The target was a bacterial ester cyclase.

Target sequence: MAGTLEIKELARKLYEDFWTEHDDAVADEIIAADFVDHHVPPEYPPGPEGLRRWAANTRGGFPDFKIKIHRIIAEAEWLACHIEFGGTHTGDFNGIAPTGQYAGAQAISIFRVSEGQFIESWEFADVPGFLEPLGMVLSPVDG

Starting minibinder sequence: HRRRRRIRVVIRFENVDVPQMLRGGQAALRLFLRLVRRHPDAEVEVIVDLRTADGDEMTLRFSASPEGGNLRLRR

Modelled complex:
């Protein structure tokens, strides 16, 4: 189906062109203006601007940050991506001074697509696996 | 060490579509976080296997190590 191939190509543009090759203008092509990323803090704006700010935060800590695609499943307007991401912690990341360590993790991201653009996303990621090399631990309850 | 426990859960969702993969993954993550919170001295691992009717599958592993209590607030 032509739509399935086109939807899978959106994932490649996101993970390879935008995230790995740092082509920030790609966000305007593939991300809807009202795009909502449910796993990103709500102070980030919707749409391509939110994605660029999130990426800038990540790249601030990990200038070599990249994302590898393991598998893409497309069904109608839905896309599921099994990915692996990571980079070397050579910059400040959310107040954590550079450790020089490589940090990486796997995730599954789920998207809704409309009219050739991502309109909504969710992600479940192994965040502790990403944080452990940095010497970070999950905080339980504010106490 | 005798005080260190290991908790390992494998969750399989079969014949799911993508929206159901989302719900399954969210449930697995919630379980993982609950186990980590409830068992601060345990190594916790949750593996979620997601398989579509067409035989496509994805597997994700969540893990936390209790380095003297992974859930410590500060030192």
């Amino acid at each position: 189906m032509a739509g399935t191939l086109e939807i899978k190509e959106l994932a490649r543009k996101l993970y390879e062109d935008f995230w790995t090759e740092h082509d920030d203008a790609v966000a305007d092509e593939i991300i809807a203006a009202d795009f909502v990323d449910h796993h990103v803090p709500p102070e980030y704006p919707p749409g391509p601007e939110g994605l660029r700010r999130w990426a800038a935060n990540t790249r601030g800590g990990f200038p070599d940050f990249k994302i590898k695609i393991h598998r893409i499943i497309a069904e109608a307007e839905w896309l599921a991506c099994h990915i692996e991401f990571g980079g070397t912690h050579t910059g400040d990341f959310n107040g954590i001074a550079p450790t020089g360590q490589y940090a990486g993790a796997q995730a599954i991201s789920i998207f809704r697509v409309s009219e050739g653009q991502f309109i909504e996303s969710w992600e479940f990621a192994d965040v502790p696996g990403f944080l452990e090399p940095l010497g970070m631990v999950l905080s339980p309850v504010d106490g | 060490h005798r005080r260190r426990r290991r908790i390992r859960v494998v969750i399989r969702f079969e014949n799911v579509d993508v929206p159901q993969m989302l719900r399954g993954g969210q449930a697995a993550l919630r379980l993982f976080l609950r186990l980590v919170r409830r068992h601060p001295d345990a190594e916790v691992e949750v593996i979620v296997d997601l398989r579509t009717a067409d035989g496509d599958e994805m597997t994700l592993r969540f893990s936390a190590s209790p380095e003297g209590g992974n859930l410590r607030l500060r030192r």

Nothing here was measured at the bench: the structures and all changes in binding were a model's predictions.

## Candidate 1

We began with D56H/R72Y/L73V. The binder's Asp56 formed a salt bridge with the target's Arg71 and rested against its Ile73. In a binder loop, Arg72 grazed target Val137 and Leu138, while Leu73 sat against target Pro140.

Predicted binding was much weaker, so the starting design remained the baseline. The candidate could not be placed reliably on the target. Losing the charge pair was a plausible cause, although the loop mutations could also have contributed.

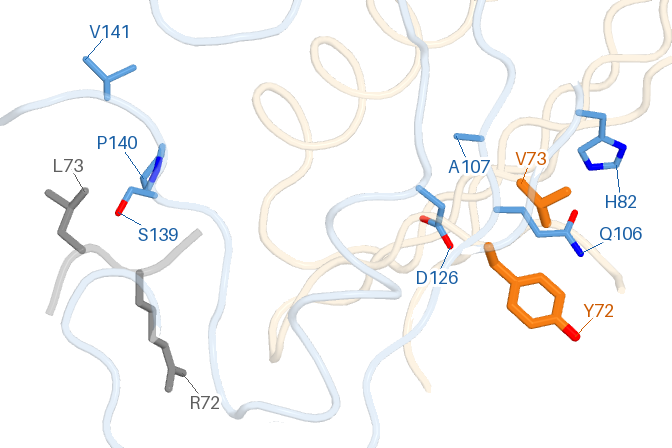
L73V and R72Y, laid onto the baseline pose, with old side chains in gray, new ones in orange, and target residues including Ser139, Pro140 and Val141 in blue. The close-ups each come from a single predicted structure, whose polar contacts are dashed; the text counts only contacts that most of the models share.

## Candidate 2

Next came D17S/V18I/R72S. Val18, on the binder's helix, made a backbone hydrogen bond to target Glu75 and nestled against that residue, Trp78, Ala80 and Ile110. Binder Asp17 brushed the same glutamate, and Arg72 skimmed target Val137 and Leu138.

The combination weakened predicted binding and was dropped. Ile18 kept valine's contacts and added target Ile73, Ala74 and Leu79, while Ser72 made a backbone-to-backbone hydrogen bond with target Val137. Binder Leu60 lost its contact with target Gln106, but overall the contacts did not explain the decline.

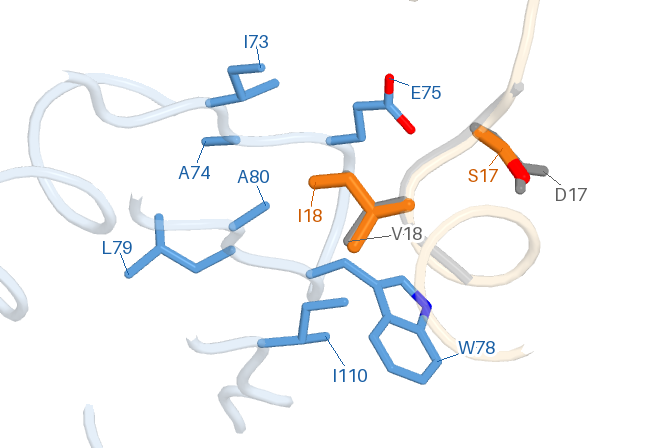
V18I and D17S beside target Ile73, Glu75, Trp78, Ala80 and Ile110.

## Candidate 3

P19A/S65T changed a helix proline that leaned on the target's Trp78 and a loop serine that just reached its Glu132.

Binding was predicted to be far weaker than the baseline's. Ala19 still met the tryptophan, and Thr65 gained a hydrogen bond to the glutamate, but binder Asp17 now lay close to target Glu75. Repulsion between those acids may have hurt, as may the loss of proline's rigidity near the start of the helix.

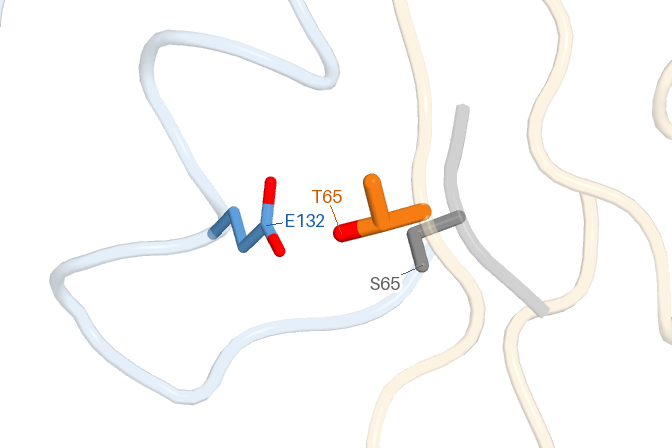
S65T next to the target's Glu132.

## Candidate 4

V18H/D56L/M58W altered the valine beside target Trp78, the aspartate paired with target Arg71, and a methionine on the binder's third strand. That residue, Met58, stretched across the target's Arg71, Ile73, Ala80, Cys81, His82 and Ile108.

The result was much weaker predicted binding, with no dependable bound arrangement. Each mutation was suspect: histidine brought polarity to a largely nonpolar patch, leucine could not form the salt bridge, and tryptophan may have been too bulky to replace a flexible methionine.

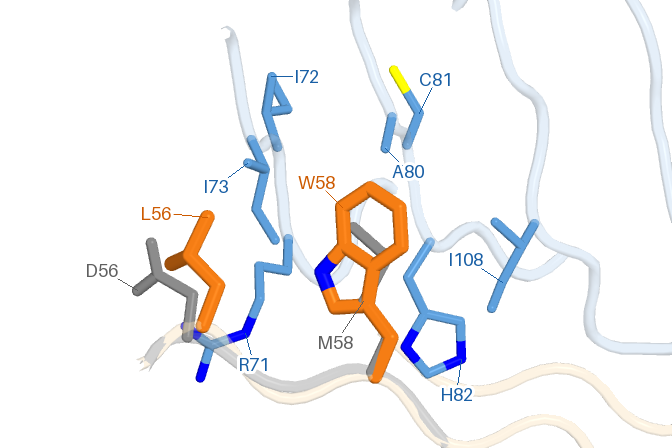
M58W and D56L overlaid on the baseline pose, near target Arg71, Ile73, His82 and Ile108.

## Candidate 5

In F32L/L50A/E57L, the outgoing Phe32 lay against target Pro128, Leu50 lightly touched target Ile108, and Glu57 made a backbone hydrogen bond to target Arg71.

Predicted binding came out far weaker, and the binder's position was uncertain. Shrinking two hydrophobic side chains might have loosened the interface or the binder's own fold. A backbone hydrogen bond need not depend on the side chain, so the role of E57L was unclear.

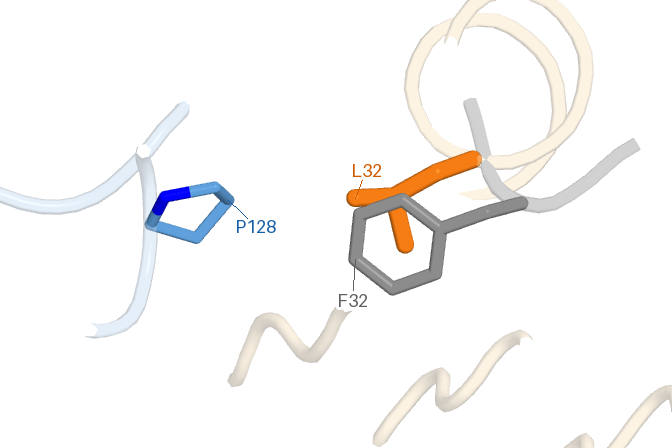
F32L with the target's Pro128.

## Candidate 6

We then came to L22V/M58Y/L73H. From the binder's helix, Leu22 pressed against target Ile110, Trp122 and Phe124. Binder Met58 covered the patch around target His82, and Leu73 met target Pro140.

Together these made predicted binding much weaker, leaving no trustworthy complex to inspect. Valine is shorter than leucine and less suited to a helix, while tyrosine put a rigid ring where methionine could bend. Either might have spoiled the fit.

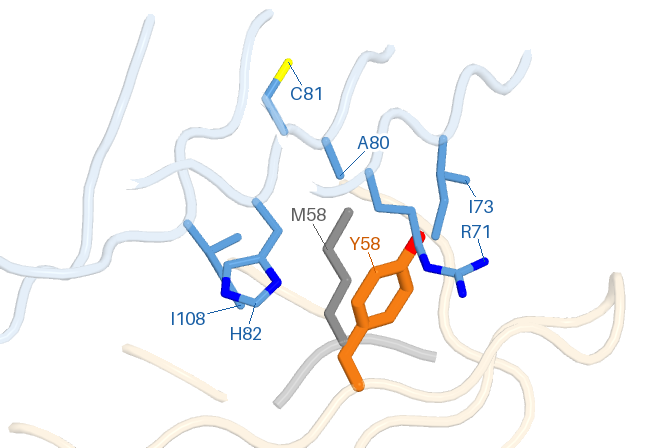
M58Y superimposed on the baseline pose, among target Arg71, Ile73, Ala80, His82 and Ile108.

## Candidate 7

G25K/L50V involved two binder residues with only faint contacts: Gly25, on the helix, with target Phe124, and Leu50, on the second strand, with target Ile108.

Against the baseline, predicted binding was far weaker, and no convincing placement emerged. Lysine would probably have pointed its charge toward a hydrophobic surface, a costly arrangement, though its effect could not be separated from that of L50V.

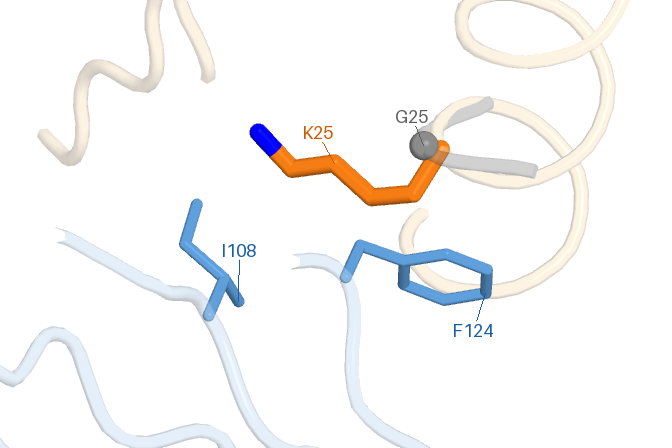
G25K alongside target Ile108 and Phe124.

## Candidate 8

The mutations here were E57H/R61E/L71F. Binder Glu57 had its backbone hydrogen bond to target Arg71, Arg61 grazed target Asp126, and Leu71 brushed target Leu138 and Pro140.

Much weaker binding was predicted, without a reliable structure. Charge offered one possible reason, since the binder lost an acid near the target's arginine and gained one near its aspartate.

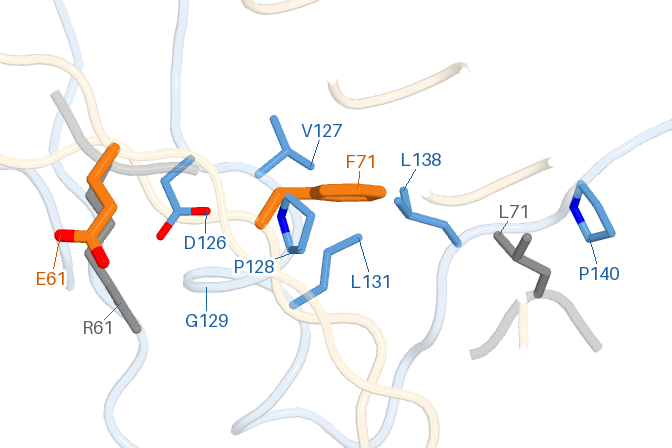
L71F and R61E laid onto the baseline pose, with target Asp126, Pro128, Leu131, Leu138 and Pro140.

## Candidate 9

L22R/G25Q/L71S replaced the helix leucine lying on target Ile110, Trp122 and Phe124, the glycine at the edge of that phenylalanine, and the loop leucine that skimmed target Leu138 and Pro140.

This candidate's predicted binding was far weaker, and where it would sit was unresolved. The likeliest reading was that a charged arginine and a polar glutamine were poor partners for the nonpolar surface facing the helix.

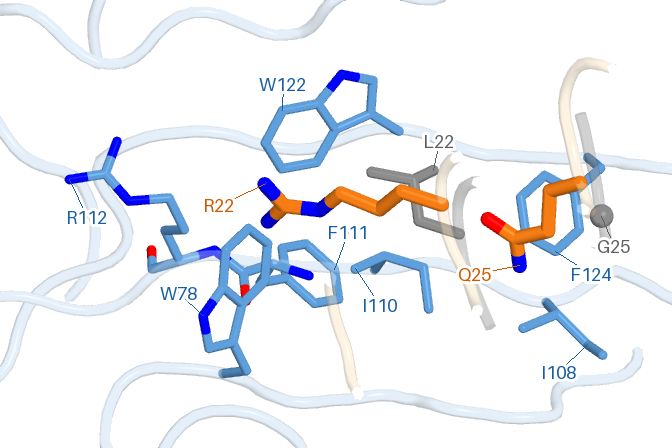
L22R and G25Q overlaid on the baseline pose, near target Trp78, Ile110, Arg112, Trp122 and Phe124.

## Candidate 10

Before L29G/F32A/S63T, binder Leu29 just reached target Phe124, Phe32 rested on target Pro128, and Ser63 made a backbone hydrogen bond to target Asp126.

Predicted binding weakened. Neither Gly29 nor Ala32 held a consistent contact, and Thr63 lay against target Pro128 instead of making the hydrogen bond. Binder Val18 lost target Ile110, and Phe62 lost target Phe124 and Ala125. The binder's Asn70 and Arg74 gained backbone hydrogen bonds to target Val141 and Val137, respectively, but these apparently did not make up for the lost hydrophobic packing.

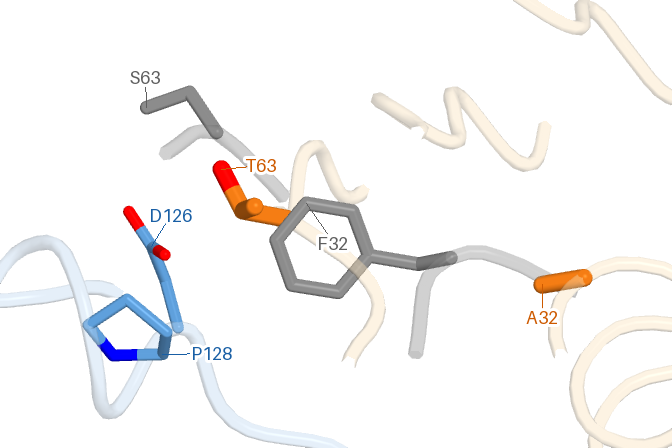
S63T and F32A beside target Asp126 and Pro128.

## Candidate 11

L60N/S65G followed. Leu60, on the binder's third strand, fitted against target Gln106, Ala107, Ile108 and Phe124, whereas Ser65 had only a glancing contact with target Glu132.

The pair left predicted binding much weaker. Asn60 still touched target Ala107 and Ile108 and formed a hydrogen bond to the backbone of Phe124. Binder Arg61 also gained a salt bridge with target Asp126, and Met58 reached target Ile72. This suggested that new polar contacts were a poor exchange for burying leucine, although glycine's flexibility may have added to the cost.

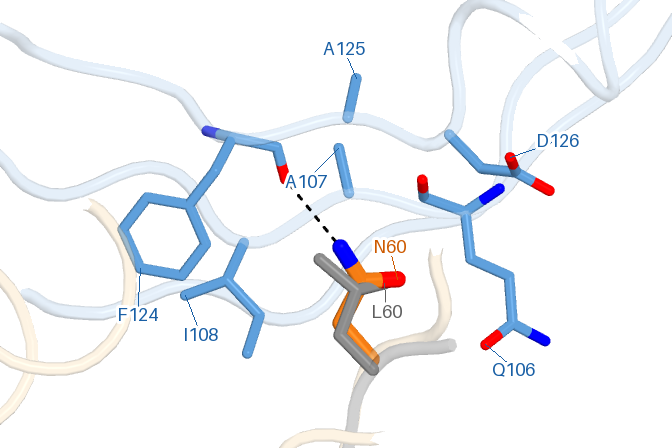
L60N among target Gln106, Ala107, Ile108 and Phe124.

## Candidate 12

With V18K/R61H/F62I, the changes fell on the valine against target Glu75, Trp78, Ala80 and Ile110, the arginine grazing target Asp126, and the phenylalanine lying on target Phe124 and Ala125.

The prediction was for far weaker binding, with no well-defined complex. Even with an acid nearby, lysine probably suited the mostly hydrophobic site poorly, and removing the aromatic ring at binder position 62 may have cost further packing.

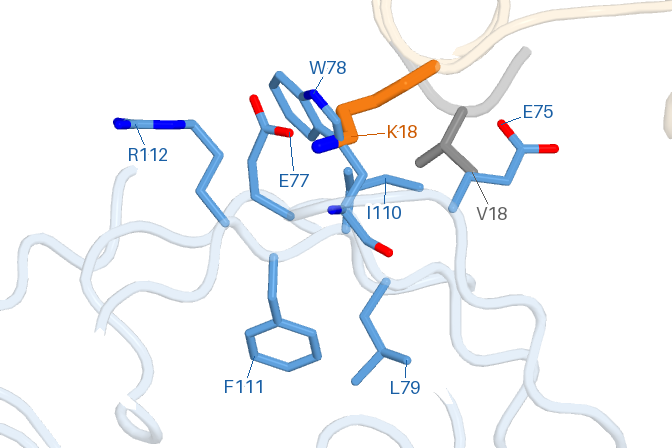
V18K superimposed on the baseline pose, near target Glu75, Trp78, Ile110 and Arg112.

## Candidate 13

L29R/F62K/L71P removed the binder phenylalanine that met target Phe124 and Ala125, along with two peripheral leucines: Leu29 near target Phe124, and Leu71 near target Leu138 and Pro140.

Predicted binding was weaker than the baseline's. Arg29 found no lasting partner, Lys62 formed a hydrogen bond to the backbone of target Ala125, and Pro71 settled against target Met136. Trading two hydrophobic residues for charged ones around the target's Phe124 seemed the most likely liability.

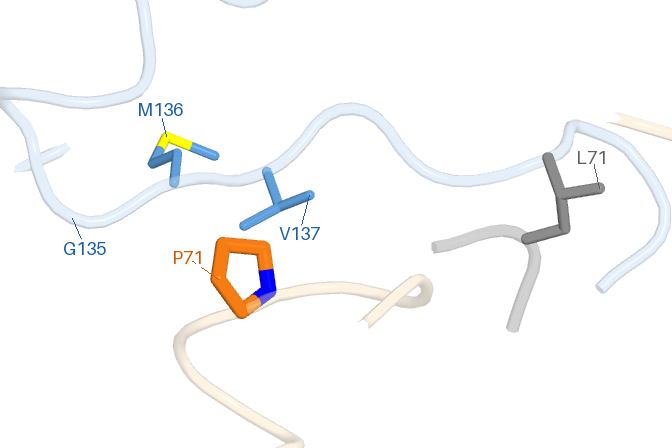
L71P near target Gly135, Met136 and Val137, with the earlier binder laid onto the new pose.

## Candidate 14

D17S/M58I changed the aspartate that brushed target Glu75 and the methionine spanning target Arg71, Ile73, Ala80, Cys81, His82 and Ile108.

It gave weaker predicted binding. Of methionine's partners, Ile58 retained only Ile73, His82 and Ile108. Binder Thr52 picked up target Ile73, while Val18 lost target Ile110. The branched isoleucine appeared to lack methionine's reach, but D17S, also present in candidate 2, could have shared the blame.

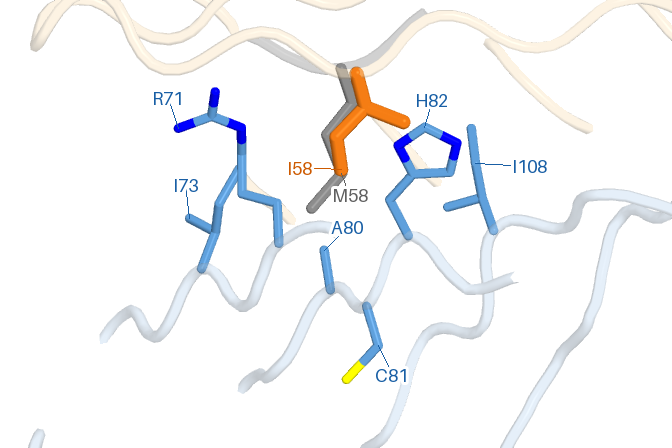
M58I with target Arg71, Ile73, Ala80, Cys81, His82 and Ile108.

## Candidate 15

F32I/D56A/S63G involved different kinds of contact: binder Phe32's packing against target Pro128, Asp56's salt bridge with target Arg71, and Ser63's backbone hydrogen bond to target Asp126.

Predicted binding became much weaker, and the starting design was still the baseline. No credible placement was found. Alanine could not keep the salt bridge, and glycine may have destabilized the strand, but neither was tested alone.

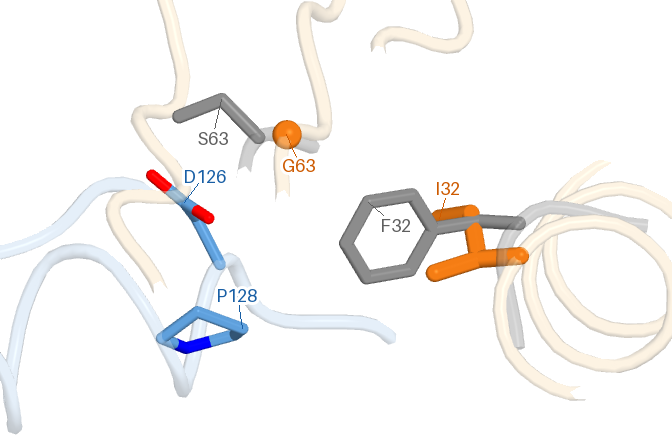
S63G and F32I overlaid on the baseline pose, beside target Asp126 and Pro128.

## Candidate 16

V18I/T59S added a carbon to one side chain and took one from another. Binder Val18 sat against target Glu75, Trp78, Ala80 and Ile110, while Thr59 lightly touched target His82 and Gln106.

Predicted binding was stronger, and both mutations went into a new baseline. Ile18 kept valine's contacts, including the backbone hydrogen bond, and extended to target Ile73, Ala74 and Leu79. Ser59 only grazed target His82. Elsewhere, binder Phe62 gained contact with target Asp126, and Asp54 came near the like-charged target Glu75.

Fuller packing by isoleucine was an attractive explanation. Yet candidate 2 had also carried V18I, so the accompanying mutations evidently mattered, and isoleucine could not be credited on its own.

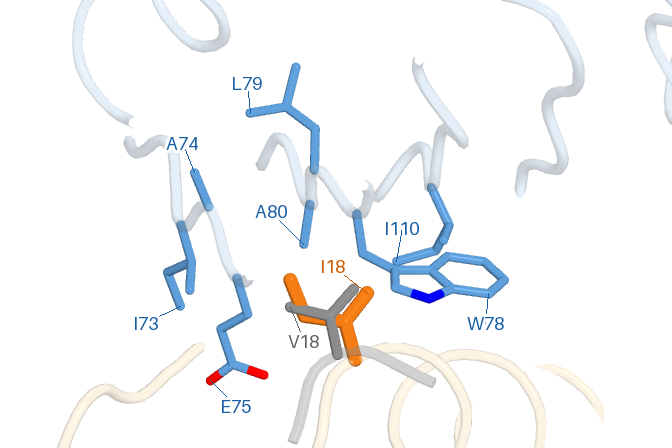
V18I among target Ile73, Ala74, Glu75, Trp78, Leu79, Ala80 and Ile110.

## Candidate 17

L22I/Q26M/L71V was made on the new baseline. There, binder Leu22 lay against target Ile110, Trp122 and Phe124, Gln26 skimmed those two aromatic residues, and Leu71 brushed target Met136 and Val137.

Predicted binding turned out far weaker. Ile22 added target Trp78, Met26 settled on target Phe124, and Val71 made only faint contacts. However, binder Ile18 lost its hydrogen bond to target Glu75 and its contact with Ile110, and Phe62 lost target Asp126. Branching close to the backbone at position 22 might have shifted the helix, gaining local contacts at a neighbor's expense.

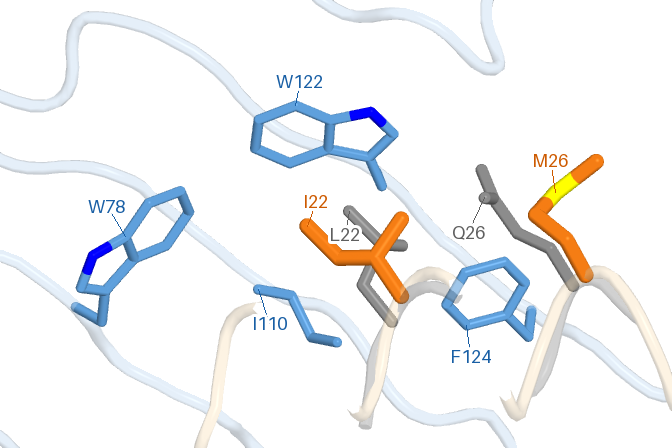
L22I and Q26M beside target Trp78, Ile110, Trp122 and Phe124.

## Candidate 18

I18N/E57I replaced the isoleucine nestled among target residues including Ile73, Trp78 and Ile110, and a glutamate that in this baseline only grazed target Arg71.

Binding was predicted to be much weaker, with the binder's placement uncertain, so the baseline stood. Asparagine's polar amide probably suited this site poorly, consistent with the candidates that had put histidine or lysine there.

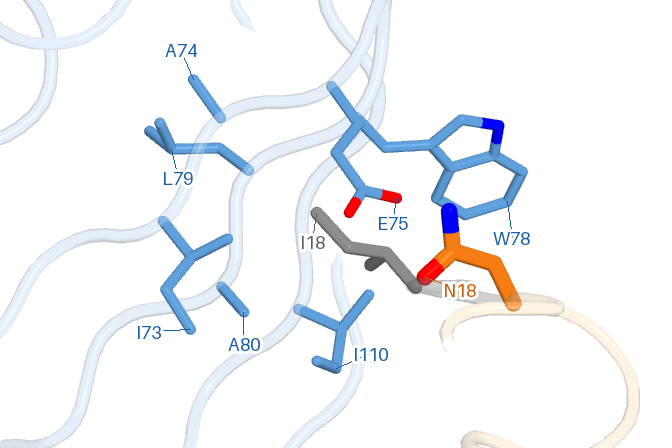
I18N laid onto the baseline pose, near target Ile73, Glu75, Trp78, Ala80 and Ile110.

## Candidate 19

In Q20E/G25L/R72N, the outgoing Gln20 had no consistent contact with the target, Gly25 just reached target Phe124, and Arg72 rested on target Pro140.

These mutations strengthened predicted binding, and all three were kept. Leu25 lay against target Ile108, Ile110 and Phe124, while neither Glu20 nor Asn72 held a steady contact. Binder Leu22 gained target Trp78, and Gln26 settled against target Phe124. Binder Asp54 was no longer close to target Glu75, and Phe62 gave up target Asp126.

Leucine most likely filled a hydrophobic gap left by glycine, which would also fit the poor showing of lysine and glutamine there. Its contribution, however, was never isolated.

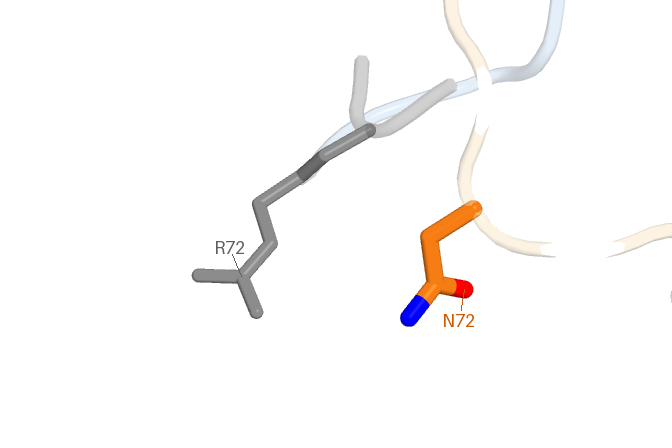
R72N, with the earlier binder laid onto the new pose and no target residue close enough to draw.

## What the target wanted

The best design overall was candidate 19, which carried V18I/Q20E/G25L/T59S/R72N. It had stronger predicted binding than the starting design and a confidently modelled interface.

Its sequence: HRRRRRIRVVIRFENVDIPEMLRGLQAALRLFLRLVRRHPDAEVEVIVDLRTADGDEMSLRFSASPEGGNLNLRR

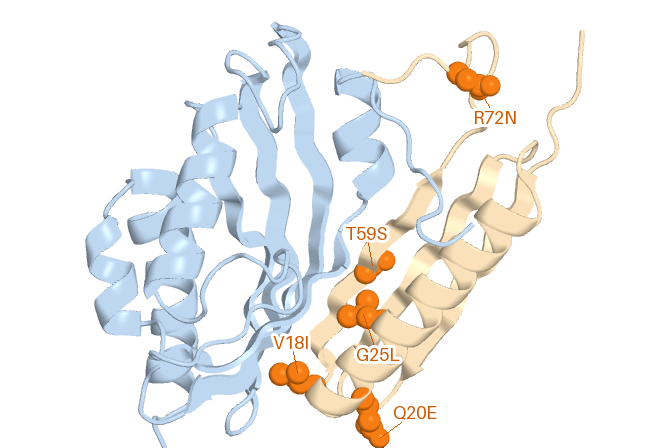
The whole final complex, with the target in pale blue, the binder in pale orange, and side chains that differ from the start as orange spheres.

Because every candidate combined mutations, the preferences at single positions remained inferences. On the binder's helix, the predictions favored a continuous nonpolar face: isoleucine or valine at 18 beside target Trp78 and Ala80, leucines at 22 and 25 over target Ile110 and Phe124, Leu29 on that same phenylalanine, and Phe32 against target Pro128.

On the third strand, they favored Asp56 paired with target Arg71, a long, flexible methionine at 58 by target His82, and hydrophobic Leu60 and Phe62 around target Phe124. Backbone hydrogen bonds from binder positions 57 and 63 to target Arg71 and Asp126 flanked this packing.

The predictions disfavored candidates with polar or charged residues at binder positions 18, 22, 25, 60 or 62, aromatic rings at 58, smaller side chains at 32, or no acid at 56. Extra hydrogen bonds did not rescue those that gave up hydrophobic packing. Above all, they favored filling the target's nonpolar surface with well-fitting side chains while keeping the existing anchors in place.